# Editing a nanobody against chloroplast IF-1

The target was chloroplastic translation initiation factor IF-1.

Target sequence: MKKQNLIDMEGTVTESLPNATFRACLDNGCQVLTHISGRMRRSYIRILPGDRVRVELSPYDLTKGRIIYRLRSRHTNNSQ

Starting nanobody, numbered sequentially along its chain: EVQLVESGGGLVQTGGSLRLSCTASGSISRFGIMGWYRQVPGTQYELVAGIFSDGITFYEDSVKGRFTISRDNAKNTLYLQMNSLKPEDTGMYYCAGVLIGSVRQSWGQGTQVTVSS

The two are predicted to dock like this:
Amino acid sequence: MKKQNLIDMEGTVTESLPNATFRACLDNGCQVLTHISGRMRRSYIRILPGDRVRVELSPYDLTKGRIIYRLRSRHTNNSQ
Amino acid sequence: EVQLVESGGGLVQTGGSLRLSCTASGSISRFGIMGWYRQVPGTQYELVAGIFSDGITFYEDSVKGRFTISRDNAKNTLYLQMNSLKPEDTGMYYCAGVLIGSVRQSWGQGTQVTVSS
Repeated sequence: MKKQNLIDMEGTVTESLPNATFRACLDNGCQVLTHISGRMRRSYIRILPGDRVRVELSPYDLTKGRIIYRLRSRHTNNSQ
Repeated sequence: EVQLVESGGGLVQTGGSLRLSCTASGSISRFGIMGWYRQVPGTQYELVAGIFSDGITFYEDSVKGRFTISRDNAKNTLYLQMNSLKPEDTGMYYCAGVLIGSVRQSWGQGTQVTVSS
């Protein structure tokens, strides 16, 4: 099975910044500066600190990325 | 502040191999992401290969199967083994890394790789 350009990673948004940008901490511990994708922006998807997101890292600068998907919380209360 | 220094570049014929090294002035275990970029004449910088702190690697499509990135935390060194080199691999190669907890990327000064026909 081949994986093509596996440069996506899940992370947690840590901070909202001006101009629709966000800091996120990827699951490997790295911090990246992100902006939301054009699709998410047109859909008025709101990103808040604590949200889980999928981030596509820039092939030009690994400190930069694009939030391409807001993940749903798997922990909305079905745990005690 | 961590400095990165590349070595191992040079002239090589098509089909040849080179091994690039990147040593850090501090511990490379502090980097959550490290990688090699290249600037091929007439193009912008591109990430050639990357390695995350958990060991997951990433390669640009044109180098898959020919290049291998690795890190040796005990020797404080990042490597790029380049096999089956082609003229289009010619360029300036830069070691880069992002420290855990930071959004700043550290860069080396670069090492020239030239692949002759």

All structures and binding outcomes here were computed predictions, not laboratory measurements.

## 1. Binder position 102

The first design put leucine in place of Ser102, a CDR3 residue that grazed target Gln31. It ranked level with the starting nanobody, which remained the current lead. Leucine likewise only brushed Gln31, so its larger hydrophobic surface probably went unused. New contacts elsewhere, with target Pro59 and Thr63, brought no net gain.

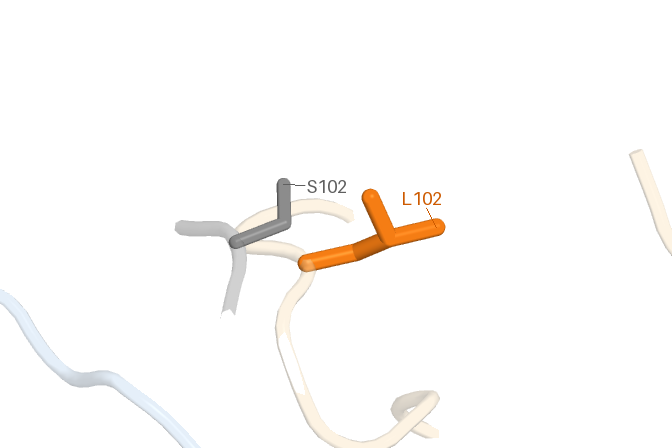
Leucine in place of Ser102, with no target residue near enough to draw; close-ups show old side chains gray, new ones orange and target residues blue. Dashes in these pictures mark polar contacts in a single prediction; some don't hold up in repeat predictions, and the text doesn't count them.

## 2. Binder position 32

In CDR1, lysine went in place of Gly32, which lightly touched target Asn28 and Cys30. The design ranked lower than the current lead. It could not be placed reliably on the target, so the cause was uncertain; a long, charged side chain may have lacked room.

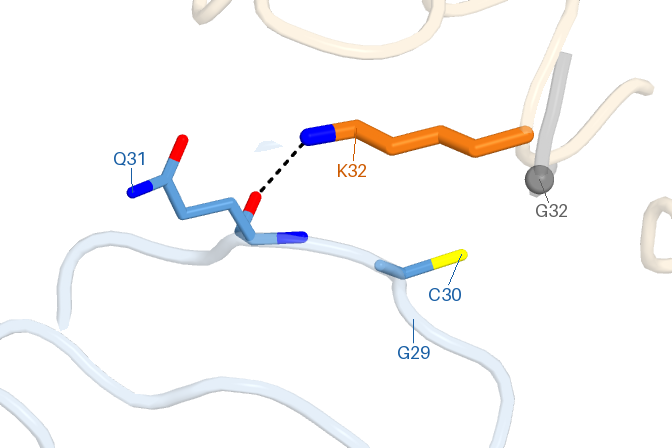
Lysine in place of Gly32, with target Gly29, Cys30 and Gln31.

## 3. Binder position 101

Asparagine in place of Gly101 changed a CDR3 residue that skimmed target Gly29 and Gln31. The ranking hardly moved, and glycine stayed. Asn101 made a backbone-to-backbone hydrogen bond with target Gly29, an interaction that did not use its new side chain.

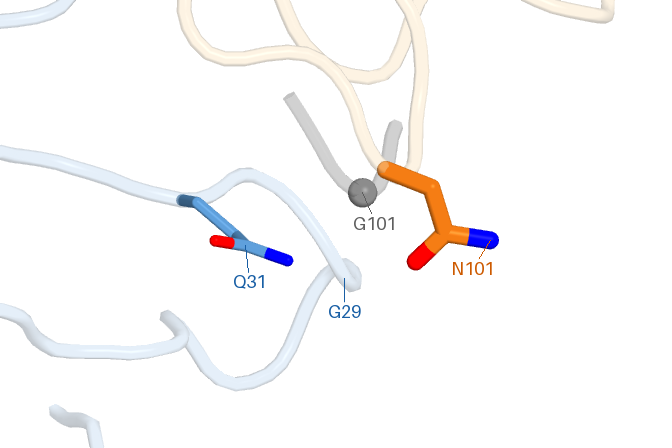
Asparagine in place of Gly101, with target Gly29 and Gln31.

## 4. Binder position 98

This design carried tryptophan in place of Val98, which rested against target Leu62 and Thr63 from CDR3. It came out behind in the prediction. No dependable binding arrangement emerged, perhaps because the bulky indole did not fit a space suited to valine.

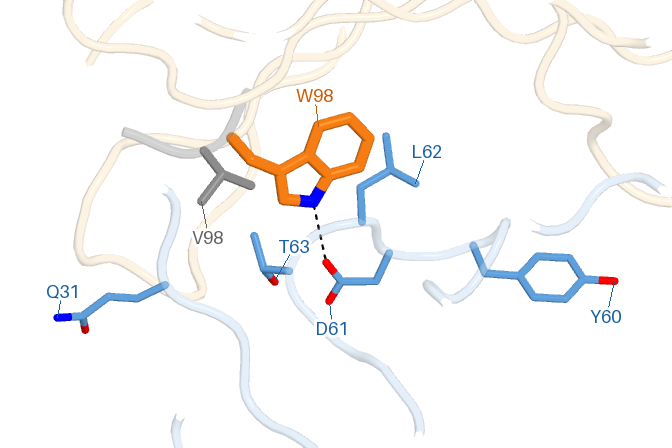
Tryptophan in place of Val98, with target Gln31 and Tyr60 through Thr63.

## 5. Binder position 59

Phenylalanine in place of Tyr59 removed a hydroxyl from a CDR2 residue in faint contact with target Asn5. The design roughly tied with the current lead and was not kept. Phenylalanine made no consistent target contact, suggesting that the hydroxyl had contributed little.

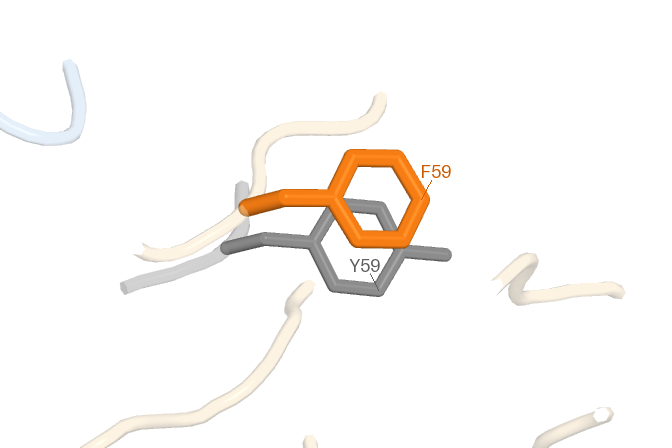
Phenylalanine in place of Tyr59, with no target residue near enough to draw.

## 6. Binder position 33

Next came lysine in place of Ile33, a CDR1 residue lying against target Cys30 and Leu62. This design ranked lower. Its position on the target was uncertain, but burying a charge against those nonpolar side chains would plausibly be costly.

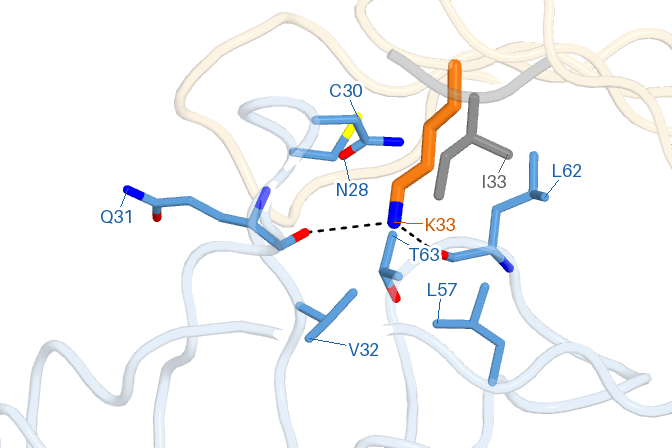
Lysine in place of Ile33, with target residues including Cys30, Leu57 and Leu62.

## 7. Binder position 52

Valine in place of Phe52 removed a CDR2 ring that contacted target Met9 and Leu57. The design came out ahead in the prediction and became the current lead. Valine kept the contact with Met9 and reached target Asn28. Elsewhere, binder Ile33 lost its packing with target Leu62, binder Leu47 its packing with target Pro59, and binder Gln44 its hydrogen bond to target Tyr60. A smaller hydrophobic group may have fitted more comfortably, though the contacts alone did not explain the gain.

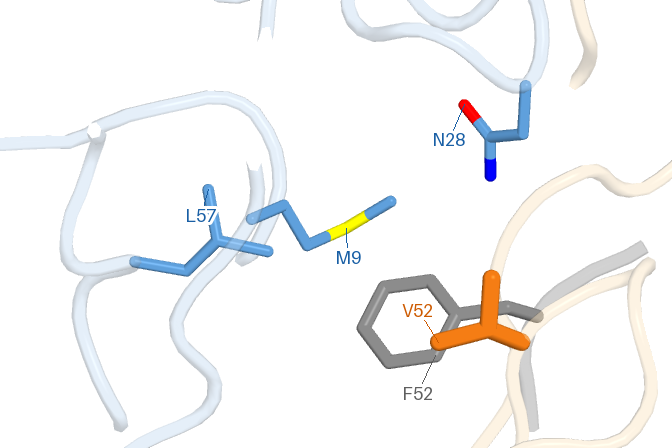
Valine in place of Phe52, with target Met9, Asn28 and Leu57.

## 8. Binder position 33

With Val52 retained, leucine went in place of Ile33, which now leaned only on target Cys30. The ranking was essentially unchanged, so isoleucine stayed. Leucine reached target Cys30, Leu57 and Leu62, and binder Leu47 gained a backbone hydrogen bond with target Pro59. Binder Gln105, however, lost its packing against Leu62, possibly offsetting those additions.

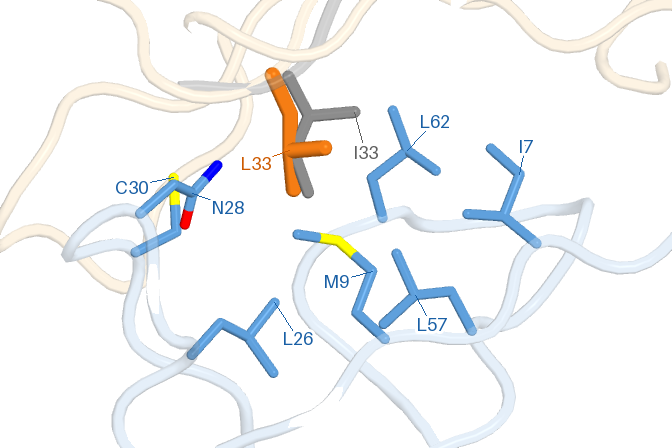
Leucine in place of Ile33, with target residues including Cys30, Leu57 and Leu62.

## 9. Binder positions 33 and 53

Two edits came together: threonine in place of Ile33, which contacted target Cys30, and threonine in place of Ser53, a CDR2 residue grazing target Asn28. The pair ranked lower than the current lead. No trustworthy complex was predicted. Added polarity at position 33 may have suited the hydrophobic patch poorly, but either edit could have been responsible.

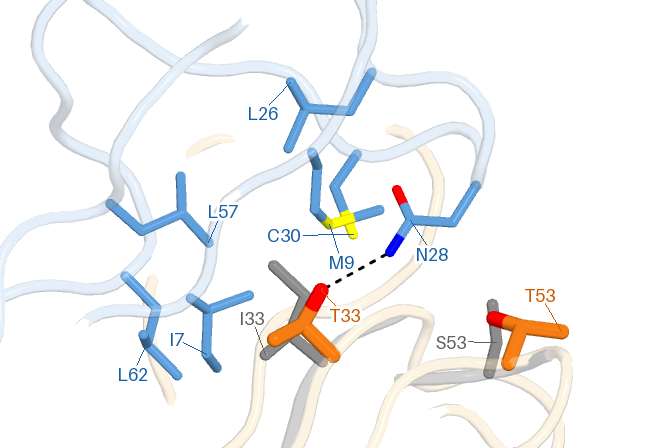
Threonine in place of both Ile33 and Ser53, with target residues including Asn28, Cys30 and Leu62.

## 10. Binder position 102

Alanine in place of Ser102 removed the hydroxyl from a residue just touching target Gln31. This design ranked higher and became the current lead. Alanine touched Gln31 just as faintly, leaving the improvement unexplained by contacts.

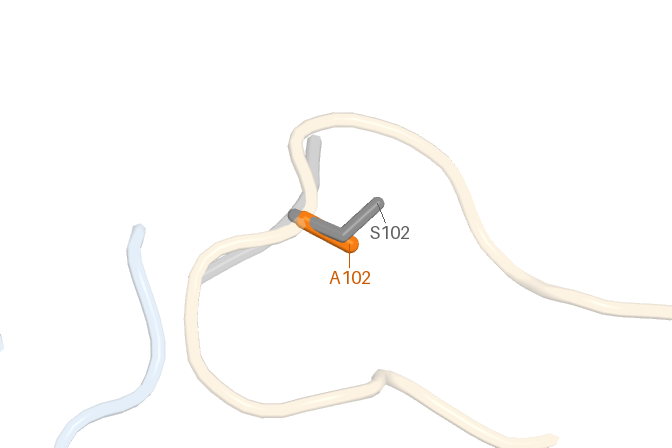
Alanine in place of Ser102, with no target residue near enough to draw.

## 11. Binder positions 33 and 52

This design combined valine in place of Ile33, which lay against target Cys30, with phenylalanine in place of Val52, which lay against target Met9. In the prediction, it came out behind. Val33 contacted target Leu62 instead of Cys30, while Phe52 spread over target Ile7, Met9 and Leu57. Reversing design 7 probably cost something despite the ring's wider reach, although the share due to Val33 was unknown.

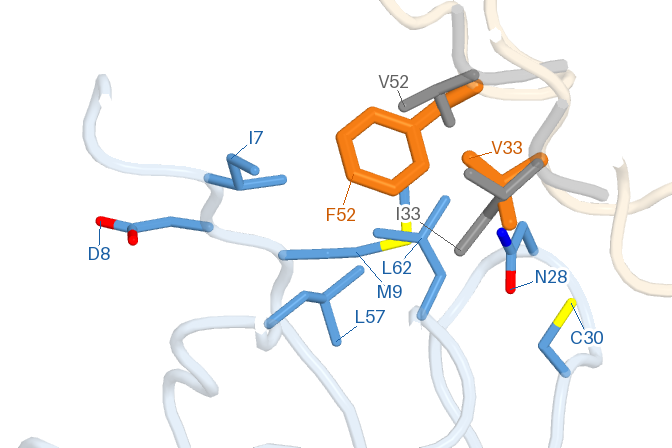
Valine in place of Ile33 and phenylalanine in place of Val52, with target residues including Ile7, Met9, Cys30, Leu57 and Leu62.

## 12. Binder positions 100 and 105

CDR3 received asparagine in place of Ile100 and arginine in place of Gln105. The isoleucine had covered target Gly29; the glutamine had contacted target Asp61 and Leu62 and hydrogen-bonded to the latter's backbone. The design ranked far lower. Its placement was too uncertain to assign contacts. Loss of the nonpolar contact, the hydrogen bond or both could have explained the drop.

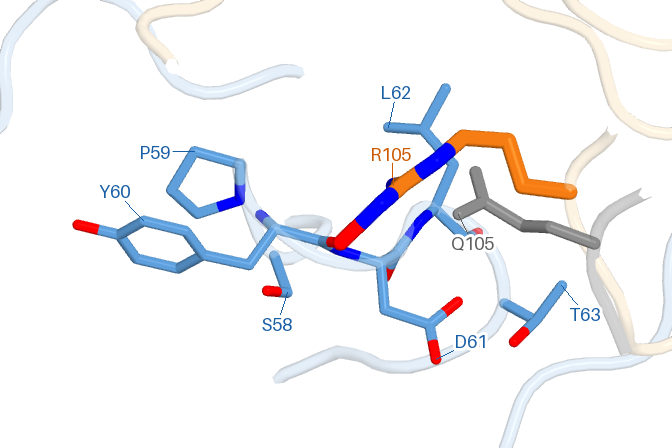
Arginine in place of Gln105, with target Ser58 through Thr63.

## 13. Binder position 59

Glycine in place of Tyr59 removed the whole side chain from a residue that brushed target Asn5. The design came out ahead in the prediction and took over as the current lead. Gly59 formed a backbone-to-backbone hydrogen bond with Asn5, while binder Glu46, Phe58 and Asp61 gained contacts with target Lys2, Leu62 and Lys3, respectively. Since phenylalanine had changed little, losing the ring or gaining flexibility may have let the target's N-terminal segment approach.

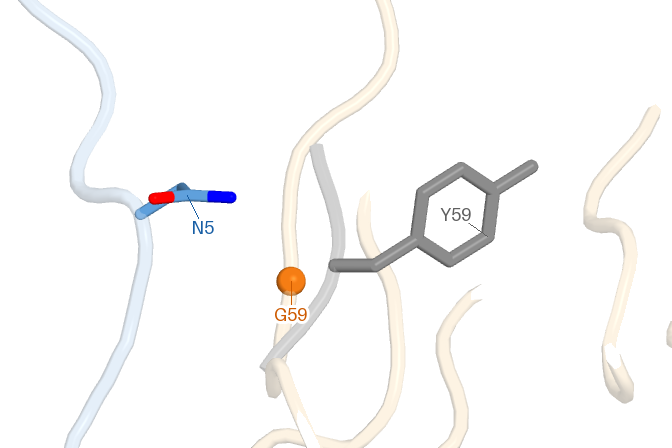
Glycine in place of Tyr59, with target Asn5.

## 14. Binder positions 33 and 58

Leucine in place of Ile33 was paired with tryptophan in place of Phe58, in CDR2. The isoleucine had touched target Cys30, and the phenylalanine target Ile7 and Leu62. The combination ranked higher, and both edits entered the current lead.

Leu33 nestled among target Met9, Cys30, Leu57 and Leu62. Trp58 lay across target Asn5, Leu6, Ile7 and Leu62 and hydrogen-bonded to the Asn5 backbone. In the binder's framework, Tyr37 and Glu46 gained contacts with target Tyr60, giving up a hydrogen bond to target Pro59 and packing with target Lys2, respectively. A backbone hydrogen bond from binder Leu47 moved from target Gln4 to Asn5.

Tryptophan offers a broader ring and an NH donor that phenylalanine lacks. Because Leu33 alone had been neutral in design 8, Trp58 was a plausible source of the gain, but it was never tried separately and the edits may have cooperated.

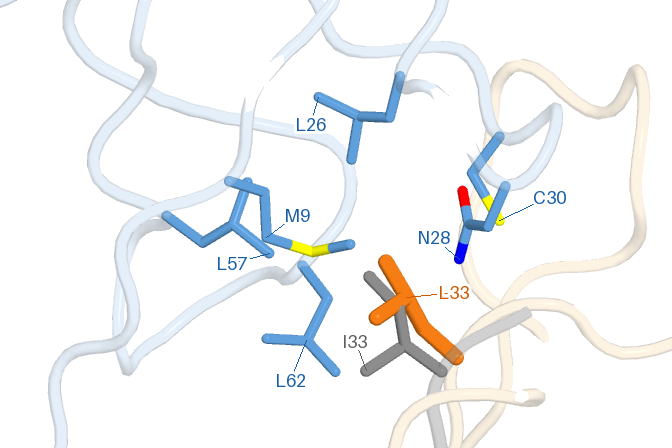
Leucine in place of Ile33, with target residues including Met9, Cys30, Leu57 and Leu62.

## 15. Binder positions 32 and 105

Arginine went in place of Gly32, whose backbone now hydrogen-bonded to target Asn28, and serine in place of Gln105, which touched target Leu62 and bonded to its backbone. This design came out far behind in the prediction. No reliable arrangement was found. Arginine may have crowded the interface, and serine may have been too short to reach Leu62; their effects could not be separated.

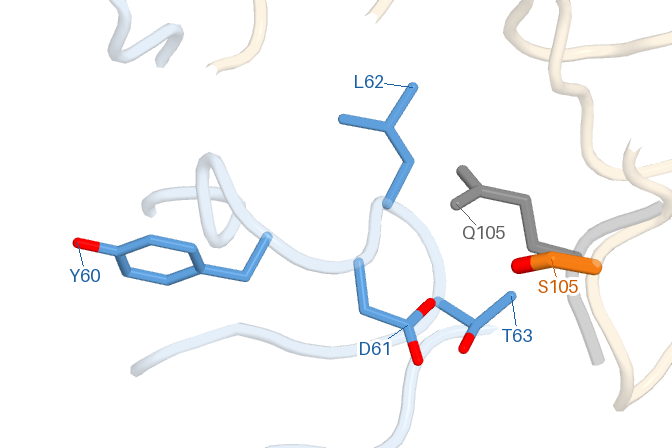
Serine in place of Gln105, laid onto the earlier design's pose, with target Tyr60 through Thr63.

## 16. Binder position 102

Glycine in place of Ala102 trimmed a residue in slight contact with target Gln31. The design ranked about even with the current lead, which was retained. Glycine also just grazed Gln31, and a regained hydrogen bond from binder Tyr37 to the backbone of target Pro59 brought no evident advantage.

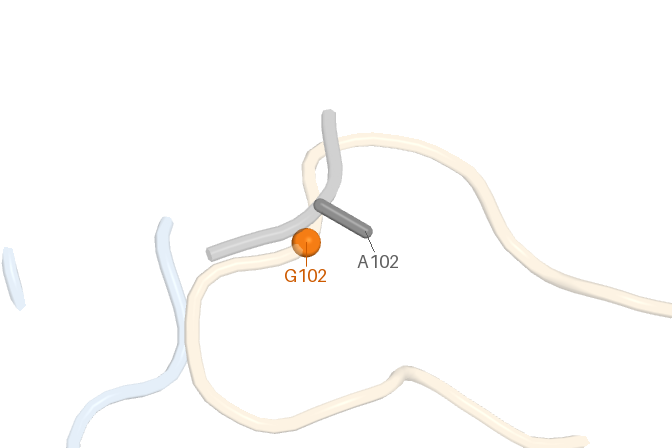
Glycine in place of Ala102, with no target residue near enough to draw.

## The final design and what the predictions favored

Design 14 was the best overall, ranking far higher than the starting nanobody, with a confidently predicted interface. It carried Leu33, Val52, Trp58, Gly59 and Ala102.

Final sequence: EVQLVESGGGLVQTGGSLRLSCTASGSISRFGLMGWYRQVPGTQYELVAGIVSDGITWGEDSVKGRFTISRDNAKNTLYLQMNSLKPEDTGMYYCAGVLIGAVRQSWGQGTQVTVSS

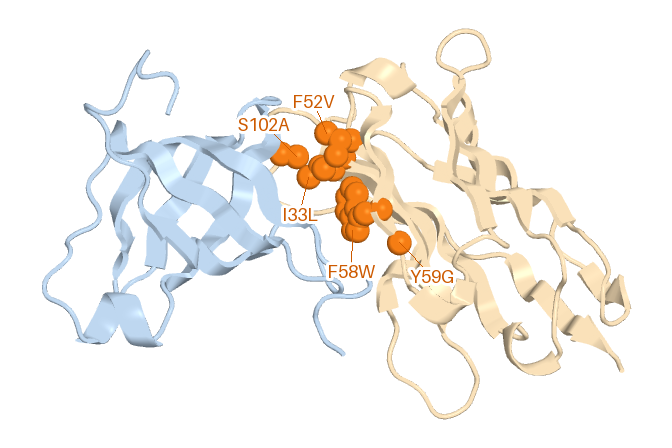
The final complex, with the target pale blue, the binder pale orange and side chains that differ from the start as orange spheres.

The predictions favored well-sized hydrophobic side chains over target Ile7, Met9, Cys30, Leu57 and Leu62. On the binder, that meant leucine or isoleucine at 33, compact valines at 52 and 98, and, alongside Leu33, tryptophan at 58. Binder Ile100 covered target Gly29, while framework Tyr37, Gln44, Glu46 and Leu47 engaged the target loop from Pro59 to Leu62.

Around that core, the predictions favored glycine at binder positions 32 and 59, near target Asn28 and Asn5, and retained Gln105 with its hydrogen bond to the target Leu62 backbone. Alanine at 102 helped for unclear reasons, and glycine did about as well.

They disfavored lysine at binder position 32 or 33 and the aromatic rings tried at 52 and 98. Threonine or valine at 33, arginine at 32 and replacements of Ile100 or Gln105 also looked best avoided, though that evidence came only from paired edits.